# Reshaping a minibinder against sigma-70 region 2

The target is region 2 of a Paenibacillus sigma-70 protein, and the site is a mostly helical surface mixing hydrophobic and charged side chains. Every structure and binding outcome here comes from computation rather than experiment.

Target sequence: MNGTTALHDTVSLLRGVEHYCFQVAYYLLGNDLDAAEAGKHALLALARDRRFLNGGEDERKRLAKSAAIACAMKRAGAETATQKSG

Starting 66-residue binder: NSLKKASPKERAKAKKEFSKKLGEIAEKAKKSGSPNAELILDIIPDMLENFDKDPDAAIRAMERML

In silico complex, binder last:
């Protein structure tokens, strides 16, 4: 059965870009909590992206950067000043 | 008042201003010796692409950058 192997490969690929996604999101959002959430959403998007799963290393990093930026910008754009400076 | 409803000329002008402000942020980081200066330069093309998709979100995100 190839299902378990495909899942393991996906997790390994995601781990390879996890820190990079967090770094990009952190720069854009300026705090750990927002960056962790945006980074998590970026990884979830990459897990479903056939180009990420089937691409080479350069394409995976480019897609990871793009996903992290998109998720961080979406999170910043959706929040208007909701936190009371917590 | 959303840029989603703006004319193509208005969106292009807003995108140029967005790009200019990103360049200023990168230059400020470079002058302060921030290790983030190279990251900012590397992400500018992707931020411009996201501006095309949702300019209001892109601007809000840029305004939150420090």
């Amino acid at each position: 059965m190839n299902g378990t192997t495909a899942l393991h490969d996906t997790v390994s690929l995601l781990r390879g870009v996890e820190h990079y996604c967090f770094q990009v999101a952190y720069y854009l959002l300026g705090n750990d909590l927002d960056a962790a959430e945006a980074g998590k959403h970026a990884l979830l998007a990459l897990a479903r992206d056939r180009r990420f799963l089937n691409g080479g290393e350069d394409e995976r990093k480019r897609l990871a950067k793009s996903a992290a930026i998109a998720c961080a910008m979406k999170r910043a754009g959706a929040e208007t000043a909701t936190q009371k400076s917590g | 008042n959303s840029l989603k409803k703006a004319s193509p000329k208005e969106r292009a002008k807003a995108k140029k201003e967005f790009s200019k402000k990103l360049g200023e942020i990168a230059e400020k980081a470079k002058k302060s010796g921030s290790p983030n200066a190279e990251l900012i330069l590397d992400i500018i093309p992707d931020m411009l692409e996201n501006f095309d998709k949702d300019p209001d979100a892109a601007i809000r995100a840029m305004e939150r950058m420090l």

Binder helix 2 initially lies across target V24, Y27, K65 and I69, while helix 3 reaches target L28 and M73. Each step alters the baseline, the best design so far.

## 1. L39F/D54S/A61V

Owing to L39F/D54S/A61V, the modelled complex strengthens. Binder V61 keeps alanine's contact with target M73 and adds L28, plausibly filling hydrophobic space. F39 meets target V24 and Y27 as leucine does, and S54 makes no steady contact. The credit cannot be divided, and all three enter the baseline.

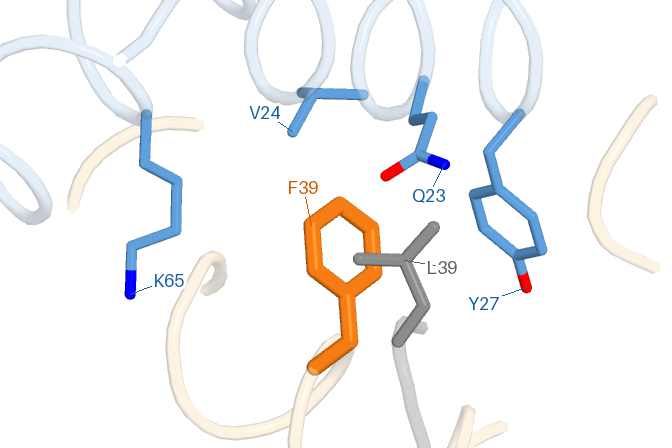
L39F beside target Q23, V24, Y27 and K65, with the old side chain gray, the new one orange and target residues blue. Dashes in these pictures mark polar contacts in a single prediction; the text follows the consensus of the predictions, so the two can differ.

## 2. F39W/R60M/R64P

Introducing F39W/R60M/R64P sharply lowers predicted affinity, leaving no reliable binding pose. Baseline R64 hydrogen-bonds to the backbone of target L29. Proline cannot do that and may distort helix 3, though the bulky tryptophan is also a suspect.

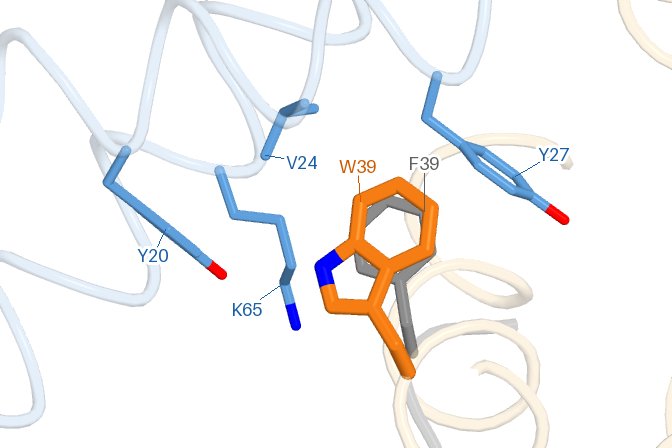
F39W with target Y20, V24, Y27 and K65.

## 3. R60A/R64V

Next is R60A/R64V: computed binding worsens greatly, and the binder cannot be placed with confidence. In the baseline, R60 grazes target A76 and E79, and R64 holds target L29. Short nonpolar replacements probably lack the necessary reach and hydrogen bonding.

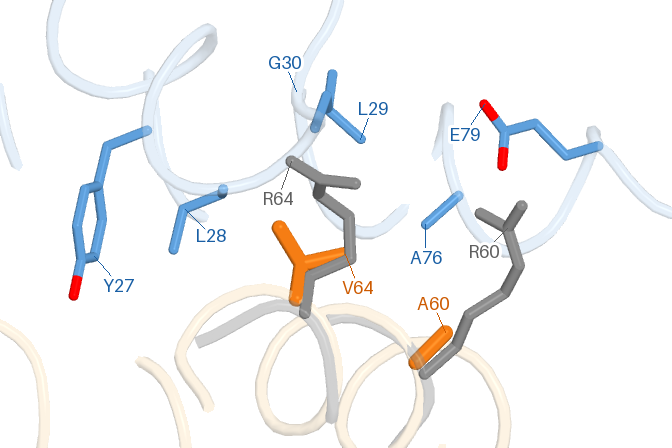
R60A/R64V overlaid on the earlier pose, near target Y27, L28, L29, G30, A76 and E79.

## 4. N36S/D42E/M47L

For N36S/D42E/M47L, we'd expect weaker binding than the baseline's. Binder E42 keeps aspartate's charge but loses its salt bridge to target K65, suggesting that length matters. The shorter S36 only brushes target Y27, while L47 preserves the contact with target M73.

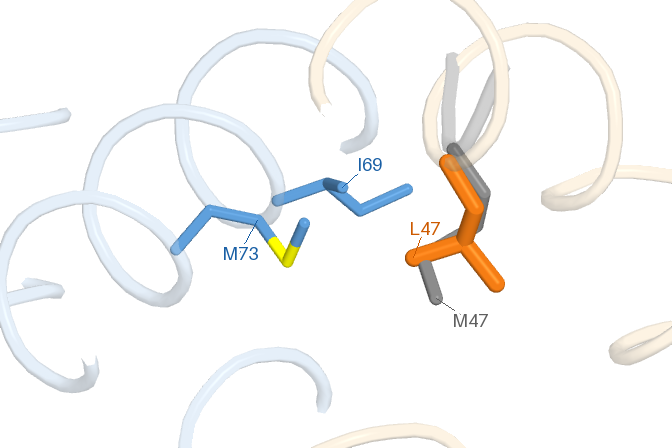
M47L beside target I69 and M73.

## 5. N50I/A58I

With N50I/A58I, the predicted complex weakens drastically and has no dependable arrangement. Both original residues rest against target M73, so two branched isoleucines may crowd it.

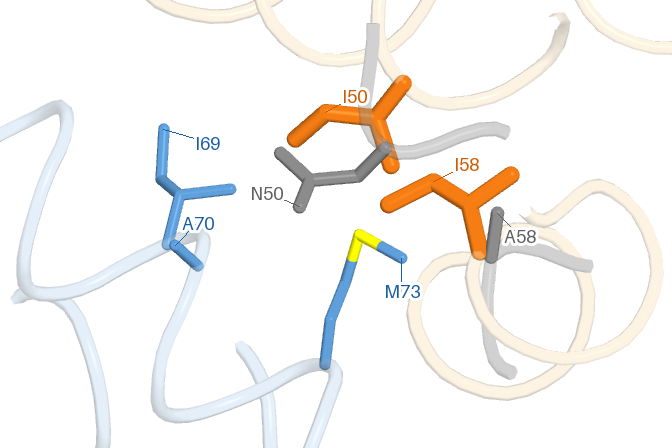
N50I/A58I with target I69, A70 and M73.

## 6. F39A/M47L/R60Q

Putting F39A/M47L/R60Q into the binder greatly lowers its expected affinity. There is no trustworthy pose to inspect, but removing the ring that covers target V24 and Y27 is one plausible cause.

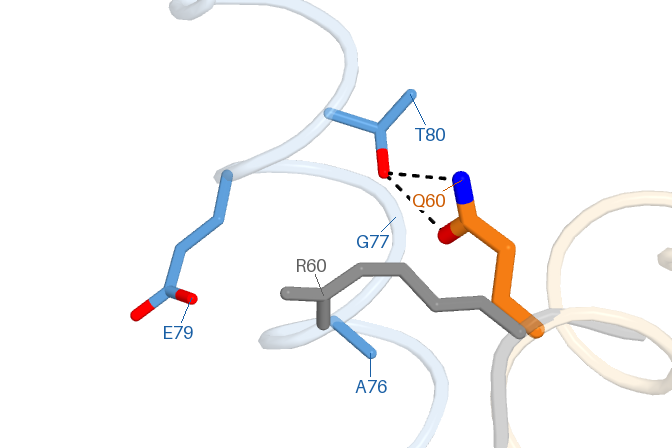
R60Q near target A76, G77, E79 and T80.

## 7. L3K/N50Y

Turning to L3K/N50Y, predicted binding worsens. Binder Y50 gains a hydrogen bond to the backbone of target K74 but gives up A70, and binder A58 loses target M73. The new bond apparently does not repay the lost packing. Binder position 3 has no steady contact either way.

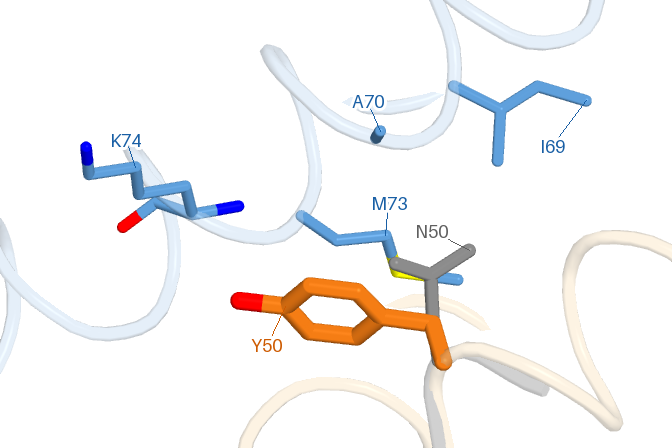
N50Y among target I69, A70, M73 and K74.

## 8. D42Q/A58M/M65Y

For D42Q/A58M/M65Y, we'd expect much weaker binding, and no convincing pose emerges. Neutral glutamine cannot keep the salt bridge to target K65, and the larger residues may fit poorly against target M73 and Y27.

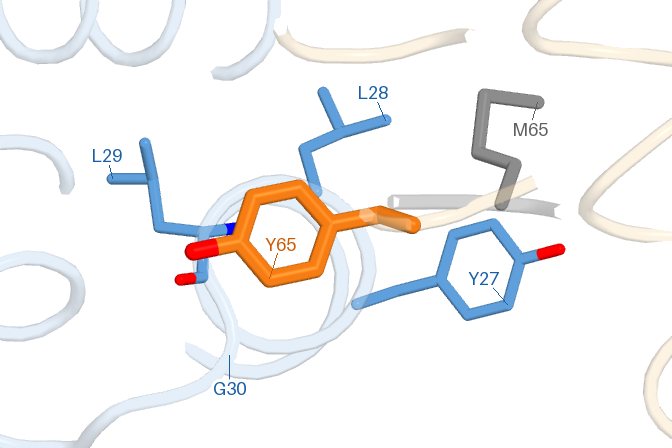
M65Y overlaid on the earlier pose, beside target Y27, L28, L29 and G30.

## 9. N36E/V61A

Owing to N36E/V61A, the computed complex weakens. Binder position 36 loses target Y27, and A61 retains target L28 but no longer reaches M73. Binder A58 also leaves that methionine, so thinner packing there may contribute.

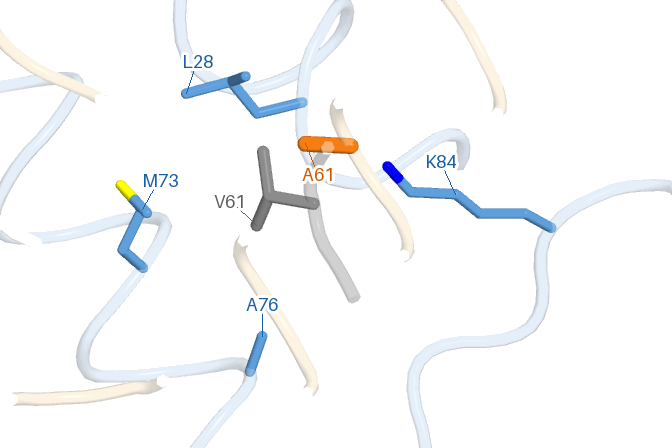
V61A with target L28, M73, A76 and K84.

## 10. A57G/E63K

Introducing A57G/E63K greatly raises predicted affinity, and both join the baseline. Where A57 presses on target M73, G57 just skims M73, A76 and G77. Binder S54 now meets target M73 and D42 adds packing against target K65, although R64 loses its hydrogen bond to target L29. Removing the methyl may let the helices settle better, but binder K63, without steady contact, could help through charge.

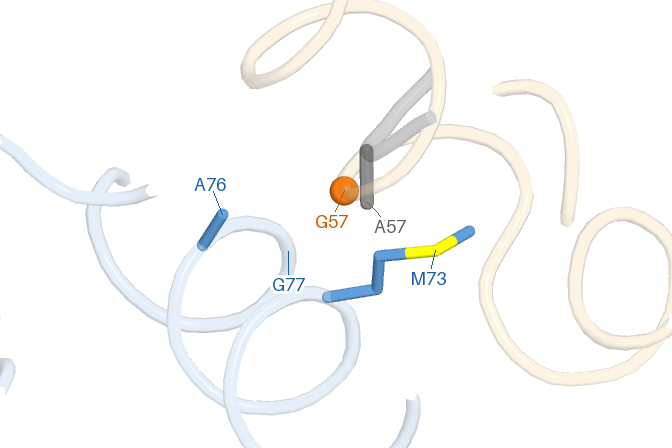
A57G facing target M73, A76 and G77.

## 11. F51Y/R64Q

Next comes F51Y/R64Q: modelled binding roughly holds, and the baseline stays. Q64 loses arginine's hydrogen bond, now to the backbone of target L28, while either ring at binder position 51 only grazes target M73. New contacts, binder I40 with target Y27 and binder N50 with target S66, may offset the losses.

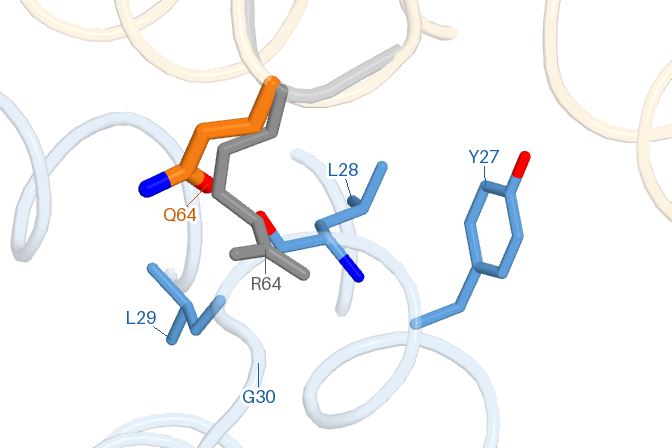
R64Q beside target Y27, L28, L29 and G30.

## 12. G57A/V61A

For G57A/V61A, we'd expect far weaker binding than the baseline's. The restored methyl at 57 meets target A76, while binder A61 and S54 lose target M73. Binder D42 also loses its salt bridge to target K65, suggesting that the disturbance spreads across the interface.

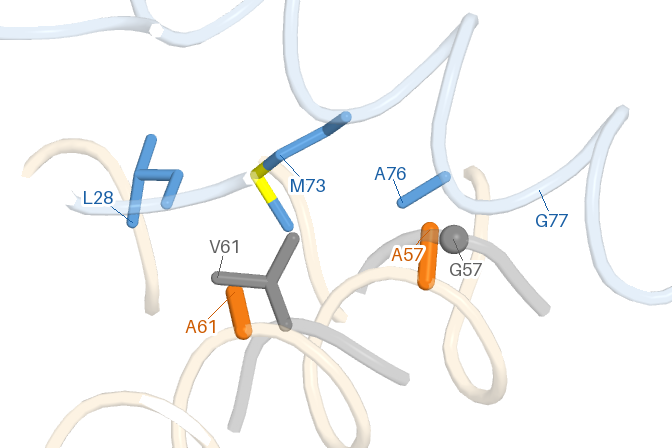
G57A/V61A with target L28, M73, A76 and G77.

## 13. D42Y/A58M

With D42Y/A58M, the predicted complex weakens. Y42 keeps the backbone hydrogen bond and packing with target K65, but forfeits the salt bridge, a likely cost. Binder M58 gains a hold on target M73 as binder V61 loses one.

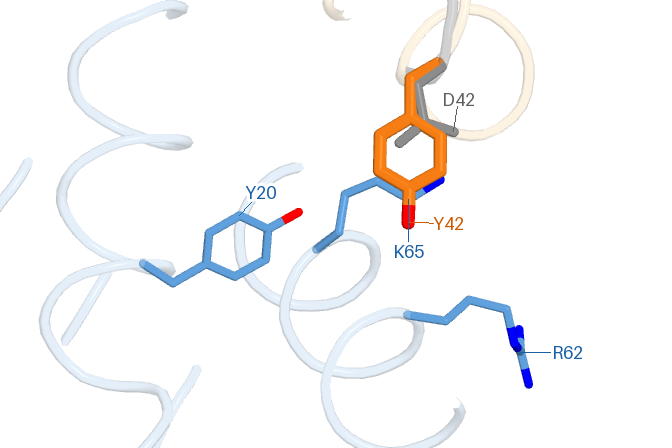
D42Y near target Y20, R62 and K65.

## 14. D46H/R64W

Introducing D46H/R64W sharply lowers computed affinity. H46 still touches target K65, S66 and I69, but without aspartate's salt bridge and hydrogen bond. W64 trades its bond to target L28 and contact with L29 for packing against G30. The rings appear to be poor substitutes for those polar interactions.

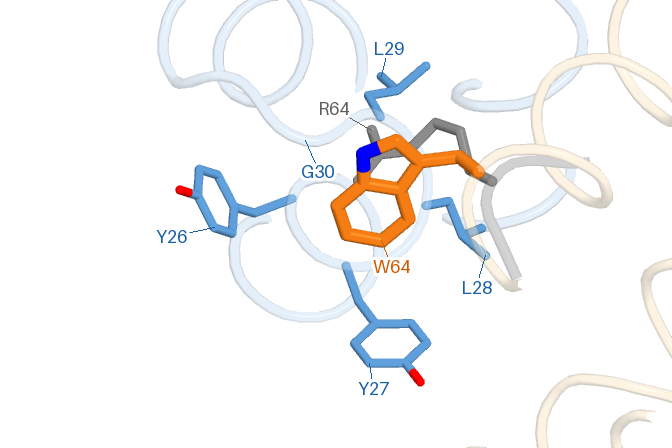
R64W alongside target Y26, Y27, L28, L29 and G30.

## 15. F39L/N50V/V61A

As for F39L/N50V/V61A, predicted binding worsens greatly. L39 loses target V24 and A61 loses target M73. V50 adds target I69, and binder I40 and I43 gain contacts, but these apparently cannot compensate.

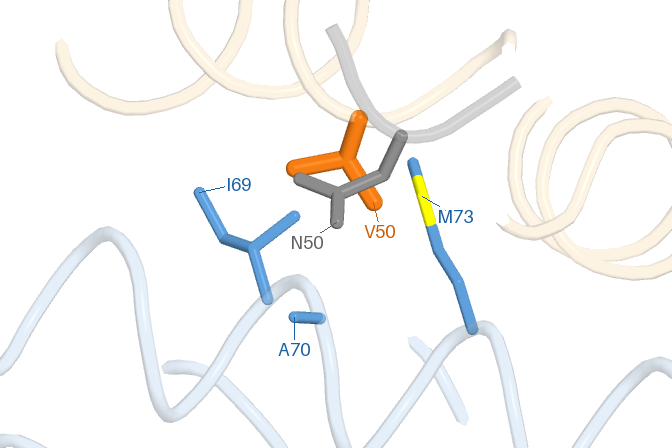
N50V with target I69, A70 and M73.

## 16. I43L/N50L

For I43L/N50L, we'd expect stronger binding, and the pair is kept. L43 retains target K65 and I69 and adds V24 and Y27, bridging two target helices. L50 keeps target A70 and exchanges M73 for I69. The broader hydrophobic contact seems to outweigh binder D46's lost hydrogen bond to target S66.

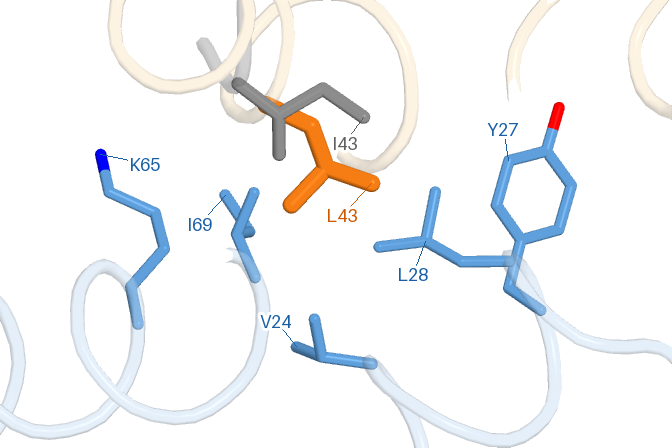
I43L among target V24, Y27, L28, K65 and I69.

## What this target wants

The best design carries L39F/I43L/N50L/D54S/A57G/V61 in place of the original residues, together with E63K. Its interface is confidently modelled, and it is predicted to bind far better than the start.

Final sequence: NSLKKASPKERAKAKKEFSKKLGEIAEKAKKSGSPNAEFILDLIPDMLELFDKSPDGAIRVMKRML

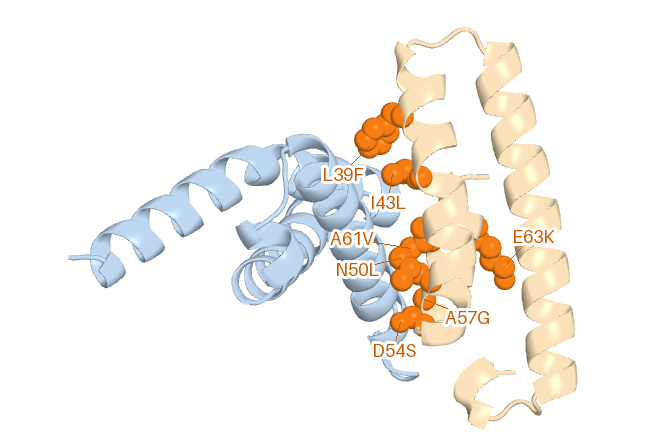
The final complex, with the target pale blue, the binder pale orange and side chains that differ from the start as orange spheres.

No substitution is tested alone, so individual preferences remain inferences. The predictions favor a hydrophobic face on binder helix 2, with F39, L43 and L50 covering target V24, Y27, I69 and A70. Beside it, they favor aspartates at binder positions 42 and 46, both paired with target K65.

Around target M73, the preferred arrangement is binder M47 with small neighbours, S54, G57 and A58, and with V61 spanning to target L28. Binder R60 and R64 supply hydrogen bonds to the target backbone, though glutamine appears tolerable at 64.

The predictions disfavor combinations that replace either aspartate, shrink F39 or V61, enlarge A58, or put proline, valine or tryptophan at binder position 64. Hydrophobicity is no guarantee at position 50: isoleucine, valine and tyrosine all appear in poorer designs, and only leucine accompanies a predicted gain.